The target is the iron-sulfur cluster assembly protein CyaY from Betaproteobacteria.

Target sequence: MQNPIEKIEDSEFKEFANLAIDKVEQALEKLFETTDFDVDTERQGSNVLNIKFPNNTVIVINLQTPLHELWLAAKEGGYHFRWAGTKASPLWLDTKTNEEFFTAVSRHISKQGGVNLTIN

Starting minibinder: MLTAEQILKIREILKLPPEEAVKKLKELSEEWKKEDPSLELVIKDYVDEEEDEEGNRAFNFVADIGNYNIIIIENISKDEDYKIAYLSELN

In silico complex, binder last:
């Protein structure tokens, strides 16, 4: 059962997308605190999170406001997530596969970082 | 495998505007793959959205060349402009 899709403004999109990026940052910080996991992260303004892994690969997460999309650039390719949630229940789904954003990002970070990370 | 000289040339190209950088990368790949077929530019994502009525534009490019991965991202909006370019060695 899908939640109803709610139309949002650019400012609301930016707010919810930034909350998603914040959650990824928080998960990485927690993993660093509890394991030997060592990555370099950099936030560029509110719109971009760069994650650099010890194996010299990167992941970039960024906002694409005109499309209301959250983008994930990883070693395996580029992935684009559309807003599919509501104000009460945010949800980002891959535009091609309907994979949920945190599931996808958890998989790519885990592969490139050699860790077992789950972000909900 | 890319040589040191080839890596440095790609790094200079990545300083260019994204559309020009991708064009030059394609030209380099066509030249280099004549001697080493593994230097074909393998594009994994390429989005170049035209400027909308508000002047917003989005660009994303992910590709491999030899033993390297290239990521180029640019966003233009009335509140923020940014560009990121990475060249990362594949293991």
């Amino acid at each position: 059962m899908q939640n109803p899709i709610e139309k949002i403004e650019d400012s609301e999109f930016k707010e919810f997308a930034n909350l998603a990026i914040d959650k990824v940052e928080q998960a990485l910080e927690k993993l660093f605190e509890t394991t030997d996991f060592d990555v370099d992260t950099e936030r560029q303004g509110s719109n971009v999170l760069n994650i650099k892994f010890p194996n010299n690969t990167v992941i970039v997460i960024n906002l694409q406001t005109p499309l209301h999309e959250l983008w994930l650039a990883a070693k395996e390719g580029g992935y684009h997530f559309r807003w599919a949630g509501t104000k009460a229940s945010p949800l980002w789904l891959d535009t091609k596969t309907n994979e949920e954003f945190f599931t996808a990002v958890s998989r790519h970070i885990s592969k490139q970082g050699g860790v077992n990370l789950t972000i909900n | 495998m890319l040589t040191a000289e080839q890596i440095l040339k790609i790094r200079e190209i990545l300083k260019l505007p994204p559309e020009e950088a991708v064009k030059k990368l394609k030209e380099l790949s066509e030249e280099w793959k004549k001697e080493d077929p593994s230097l074909e530019l393998v594009i994994k994502d390429y989005v170049d959205e035209e400027e909308d009525e508000e002047g917003n534009r989005a660009f994303n490019f992910v590709a491999d060349i030899g033993n390297y991965n290239i990521i180029i991202i640019e966003n233009i909006s009335k509140d923020e402009d940014y560009k990121i370019a990475y060249l990362s060695e594949l293991n």

Every structure and binding outcome here is computed rather than measured.

## Mutant 1: Asn60Leu

Q: Does Asn60Leu push the binder's predicted affinity up or down?

A: Down. Asn60, on the binder's second strand, rests against target Trp71, whereas the leucine mutant finds no reliable binding pose. The site may need a polar tip. The starting design remains the current lead.

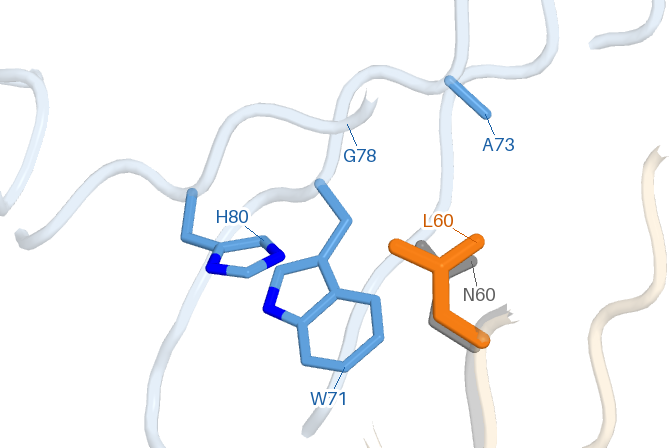
Asn60Leu near target Trp71, Ala73, Gly78 and His80, with the old side chain gray, the new one orange and target residues blue. These views use one predicted model apiece and draw its polar contacts as dashes; the discussion ignores those that don't recur across predictions.

## Mutant 2: Val47Ile

Q: True or false: Val47Ile and the current lead have about equal predicted affinity?

A: False; the mutant's is lower. First-strand Val47 lies against target Trp71 and His80. Isoleucine leaves the docking uncertain, perhaps because its extra carbon crowds those rings.

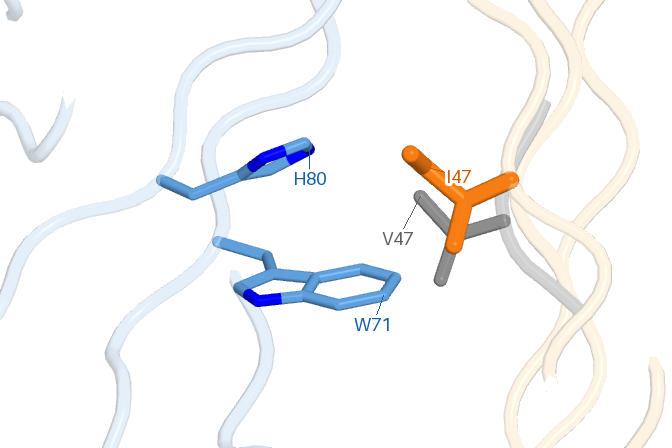
Val47Ile beside target Trp71 and His80.

## Mutant 3: Tyr86His

Q: Judge Tyr86His: does predicted binding drop?

A: No, it holds about steady. Fourth-strand Tyr86 hydrogen-bonds to target Asn50 and touches Asn50, Lys52, Val58 and Val60. Histidine keeps only the Val58 contact, so the others appear dispensable. Without a gain, the lead keeps tyrosine.

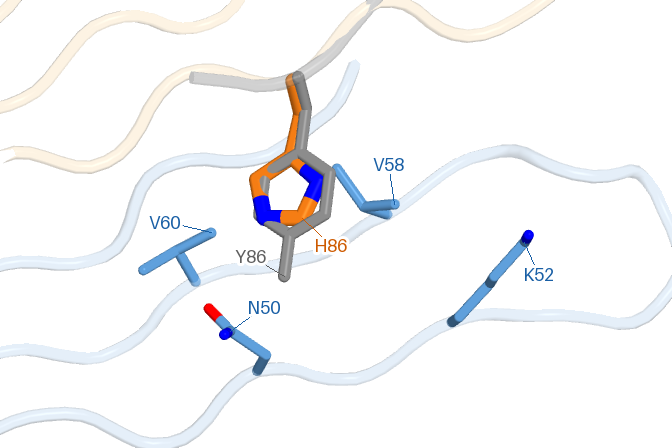
Tyr86His with target Asn50, Lys52, Val58 and Val60.

## Mutant 4: Tyr86Phe

Q: What would you expect from Tyr86Phe?

A: Expect weaker binding. Removing the hydroxyl that bonds to target Asn50 leaves no dependable pose. Histidine manages without that bond, so the preference may simply be for a ring with some polarity.

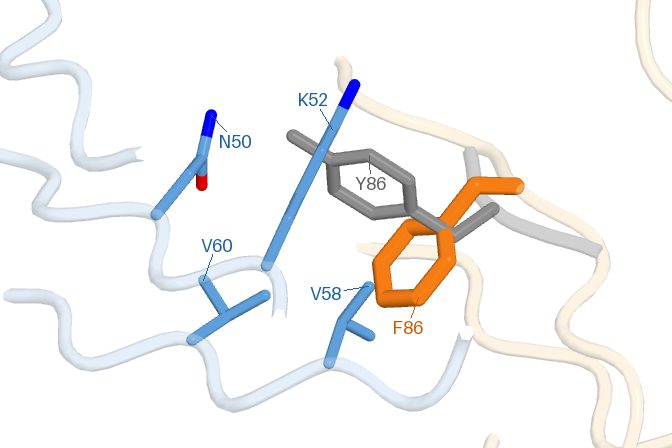
Tyr86Phe laid onto the earlier pose, with target Asn50, Lys52, Val58 and Val60.

## Mutant 5: Asp52Pro

Q: Does Asp52Pro hurt predicted binding?

A: Yes. Asp52 sits in a binder loop with no lasting target contact, yet the proline mutant cannot be placed with confidence. Contacts do not explain this; proline may distort the loop.

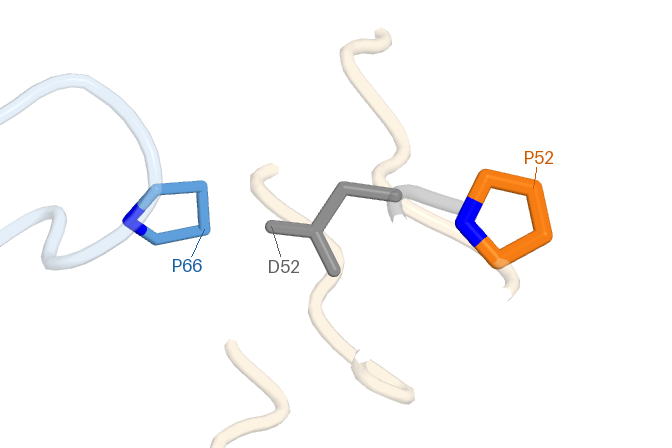
Asp52Pro with target Pro66.

## Mutant 6: Phe59Tyr

Q: Which way does Phe59Tyr move modelled affinity?

A: Down. Second-strand Phe59 only grazes target Gln64 and Trp71, and tyrosine gives no settled complex. The added hydroxyl might disturb the binder's own packing.

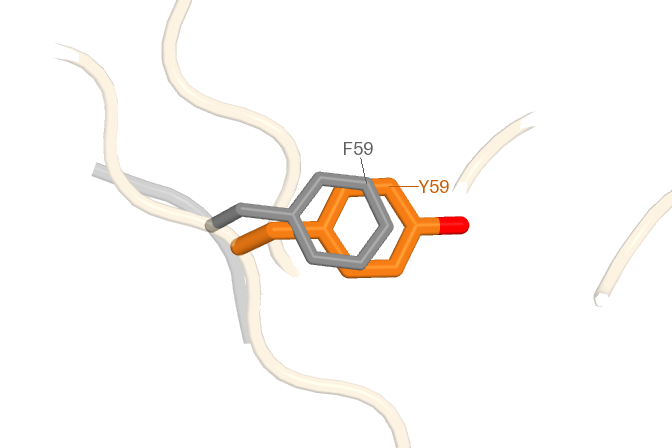
Phe59Tyr, with no target residue close enough to draw.

## Mutant 7: Ile71Leu

Q: Ile71Leu matches the current lead in predicted binding: true or false?

A: False; it does worse. Third-strand Ile71 meets target Ala73, while leucine yields no convincing pose. Size is unchanged, so isoleucine's strand-favoring branch near the backbone may be what matters.

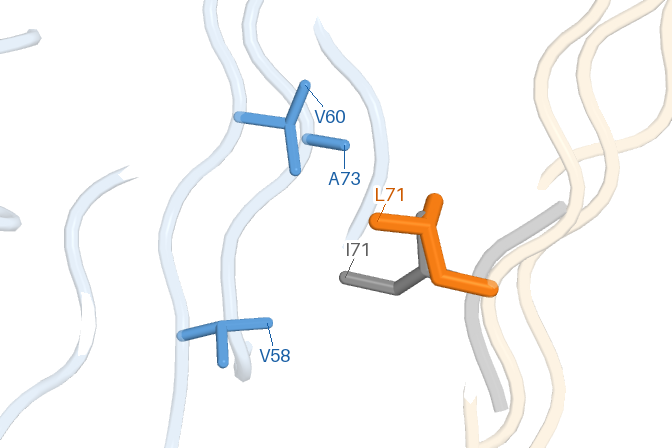
Ile71Leu laid onto the earlier pose, with target Val58, Val60 and Ala73.

## Mutant 8: Ile84Val

Q: Consider Ile84Val: does computed binding fall?

A: Yes, it falls. Fourth-strand Ile84 makes a hydrophobic contact with target Val48. Valine may be too short to preserve it, and the docking becomes unreliable.

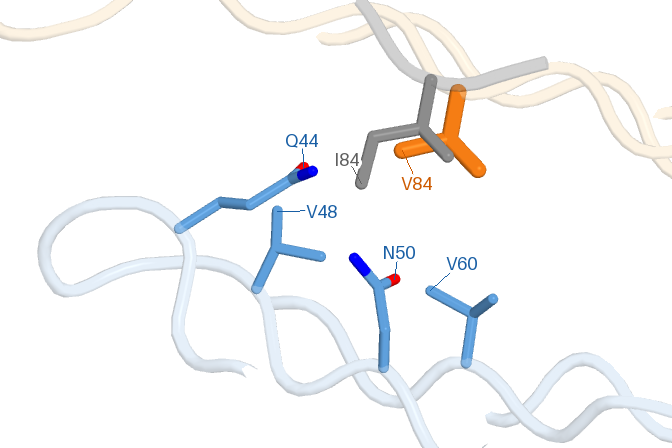
Ile84Val with target Gln44, Val48, Asn50 and Val60.

## Mutant 9: Val47Ala

Q: What should we expect of Val47Ala?

A: Weaker binding, most likely. With alanine replacing the valine against target Trp71 and His80, no clear pose emerges. Since isoleucine also loses, this spot seems closely fitted to valine.

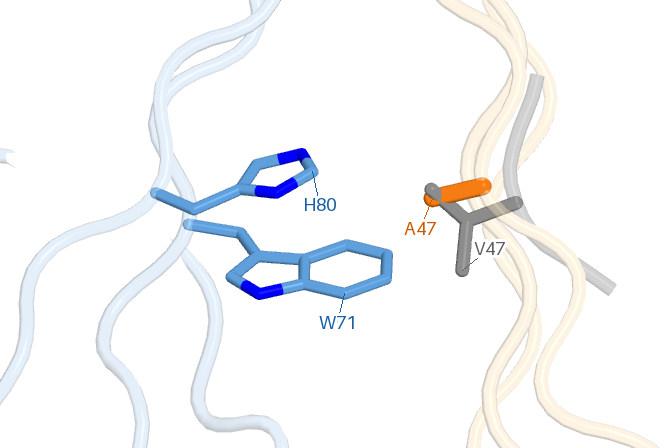
Val47Ala beside target Trp71 and His80.

## Mutant 10: Tyr82Gln

Q: Is Tyr82Gln predicted to harm binding?

A: Yes. Fourth-strand Tyr82 lies against target Val48 and Asn62, hydrogen-bonding to Asn62 and the Leu63 backbone. Glutamine is polar but lacks the ring's packing surface, which may be why its pose is uncertain.

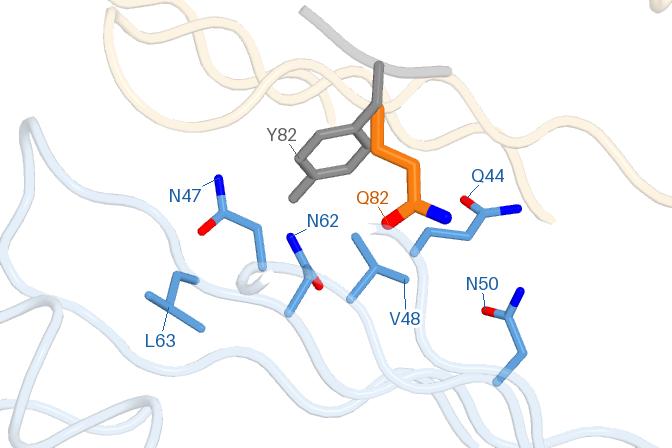
Tyr82Gln laid onto the earlier pose, with target Gln44, Asn47, Val48, Asn50, Asn62 and Leu63.

## Mutant 11: Tyr82Trp

Q: Would Tyr82Trp raise or lower predicted affinity?

A: Lower it. Tryptophan gives no trustworthy pose either. It is aromatic but bulkier, and probably cannot reproduce tyrosine's hydrogen bonds to target Asn62 and Leu63.

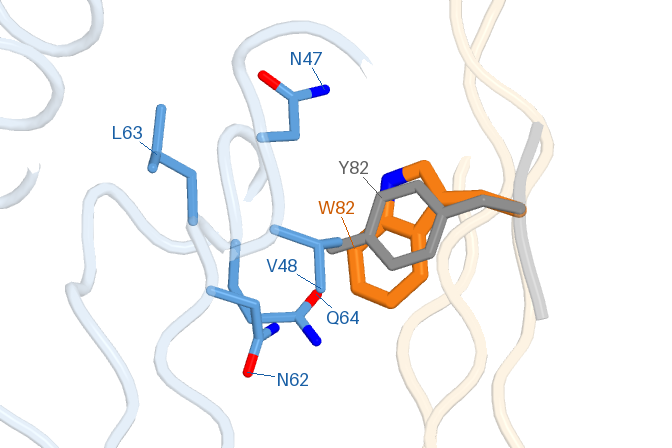
Tyr82Trp with target Asn47, Val48, Asn62, Leu63 and Gln64.

## Mutant 12: Ile73Thr

Q: True or false: Ile73Thr and the current lead bind about equally in the model?

A: False; the mutant binds better. Third-strand Ile73 presses on target Val60 and Asn62, whereas threonine only brushes these, Gln64 and Trp71. Binder Asn75 also loses a hydrogen bond to target Gln64. The contacts offer no clear explanation, though a smaller, polar side chain may suit Asn62. This becomes the current lead.

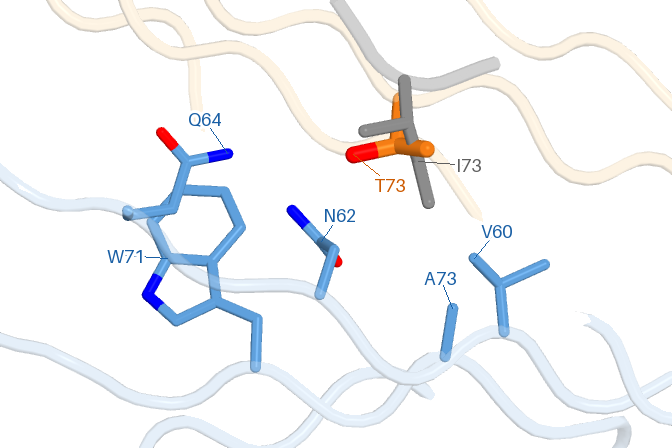
Ile73Thr with target Val60, Asn62, Gln64, Trp71 and Ala73.

## Mutant 13: Asn60Glu

Q: Assess Asn60Glu: does predicted binding drop?

A: No, it climbs. Glutamate keeps the contact with target Trp71 and hydrogen-bonds to His80, which binder Asp45 stops doing. Binder Asp45, Asn69 and Ile71 gain contacts with target Gly77, Lys75 and Ala74, respectively. A long side chain with an accepting tip plausibly offers His80 what leucine cannot. The substitution is carried forward.

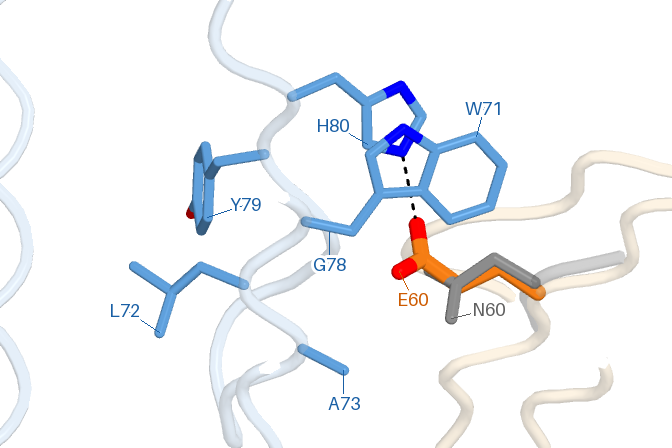
Asn60Glu with target Trp71, Leu72, Ala73, Gly78, Tyr79 and His80.

## Mutant 14: Asp48Pro

Q: What would you expect on applying Asp48Pro?

A: Expect stronger binding, probably. Neither residue at this binder loop position steadily touches the target, so contacts cannot account for it. Proline may stiffen the backbone next to binder Val47. It joins the current lead.

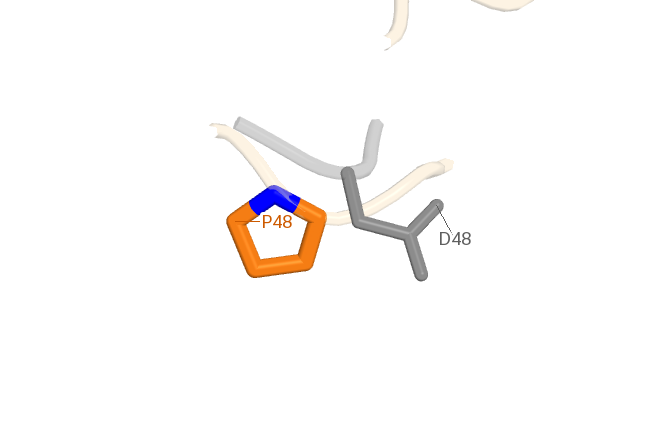
Asp48Pro, with no target residue near enough to show.

## Mutant 15: Asn75Gly

Q: Does Asn75Gly hurt modelled binding?

A: No, it helps. Third-strand Asn75 hydrogen-bonds to the target's Leu63 backbone and, in some models, Gln64; glycine merely skims Gln64. However, binder Thr73 gains a hydrogen bond to target Asn62, while binder Glu80 and Tyr82 gain contacts with target Gln64 and Asn47, respectively. Removing the side chain may let its neighbors settle closer. Glycine is kept.

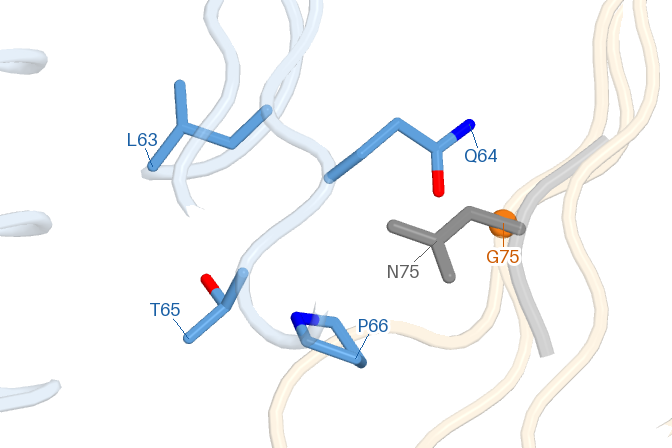
Asn75Gly with target Leu63, Gln64, Thr65 and Pro66.

## Mutant 16: Tyr82Arg

Q: Does Tyr82Arg send predicted affinity up or down?

A: Down, by a large margin. Arginine retains the target Val48 contact and hydrogen bonds to Asn62 and the Leu63 backbone, but loses the packing against Asn47 and Asn62 and the bond to Gln64. Binder Glu80 gains a bond to target Asn47, while binder Asn69 loses its bond to target Lys75 and binder Asp79 draws away from target Asp10 and Lys14. A flexible chain apparently cannot replace tyrosine's flat ring.

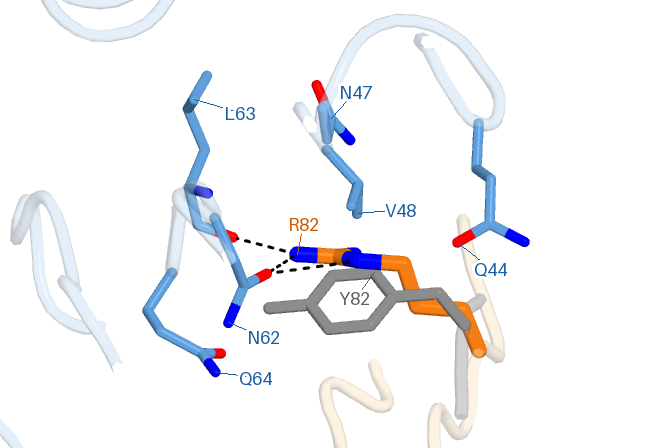
Tyr82Arg with target Gln44, Asn47, Val48, Asn62, Leu63 and Gln64.

## Mutant 17: Asp79Tyr

Q: Asp79Tyr and the current lead are about equal in predicted binding: true or false?

A: True. Binder loop residue Asp79 forms a salt bridge with target Lys14 but sits near the like-charged Asp10. Tyrosine gives up the bridge and hydrogen-bonds to Asp10, keeping the contacts with Lys14, Thr65 and Asn47. Lost attraction and relieved repulsion may cancel. The lead keeps aspartate.

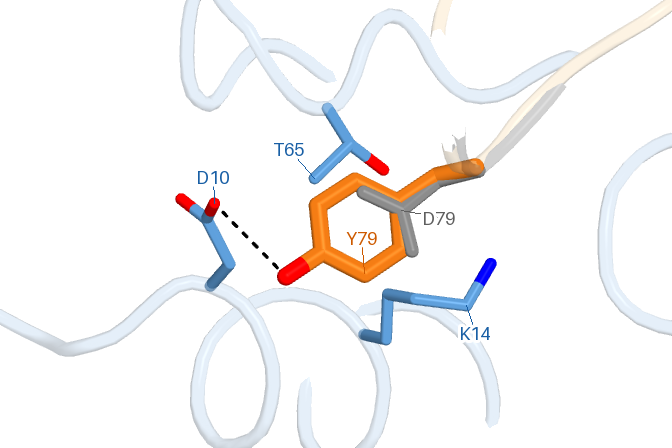
Asp79Tyr with target Asp10, Lys14 and Thr65.

## What the target favors

The best design carries Asp48Pro + Asn60Glu + Ile73Thr + Asn75Gly. Its modelled interface is confident, and it is predicted to bind far better than the start.

Final sequence: MLTAEQILKIREILKLPPEEAVKKLKELSEEWKKEDPSLELVIKDYVPEEEDEEGNRAFEFVADIGNYNIIITEGISKDEDYKIAYLSELN

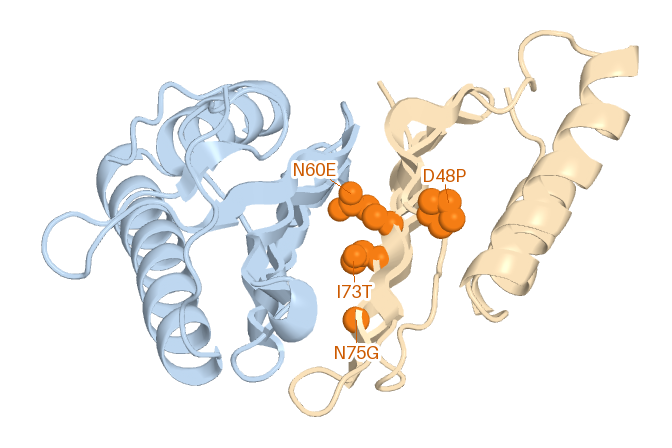
The final complex, with the target pale blue, the binder pale orange and the substituted side chains as orange spheres.

The predictions favor a binder sheet whose side chains closely fit the target's strands. Target Trp71 and His80 are best served by valine at binder position 47 and glutamate at 60. The nonpolar target residues Ala73 and Val48 suit isoleucines at binder positions 71 and 84, and binder position 86 prefers a polar ring, tyrosine or histidine, against target Val58.

Around target Asn62, Leu63 and Gln64, the models favor binder Tyr82, which both packs and hydrogen-bonds, with small neighbors: threonine at 73 and glycine at 75. Binder position 79 accepts aspartate or tyrosine.

The predictions argue against replacing binder Tyr82, resizing Val47, trimming Ile84, putting leucine at 60 or 71, and swapping phenylalanine and tyrosine at 59 or 86. Proline in the binder's loops depends on the site: it is favored at 48 and disfavored at 52.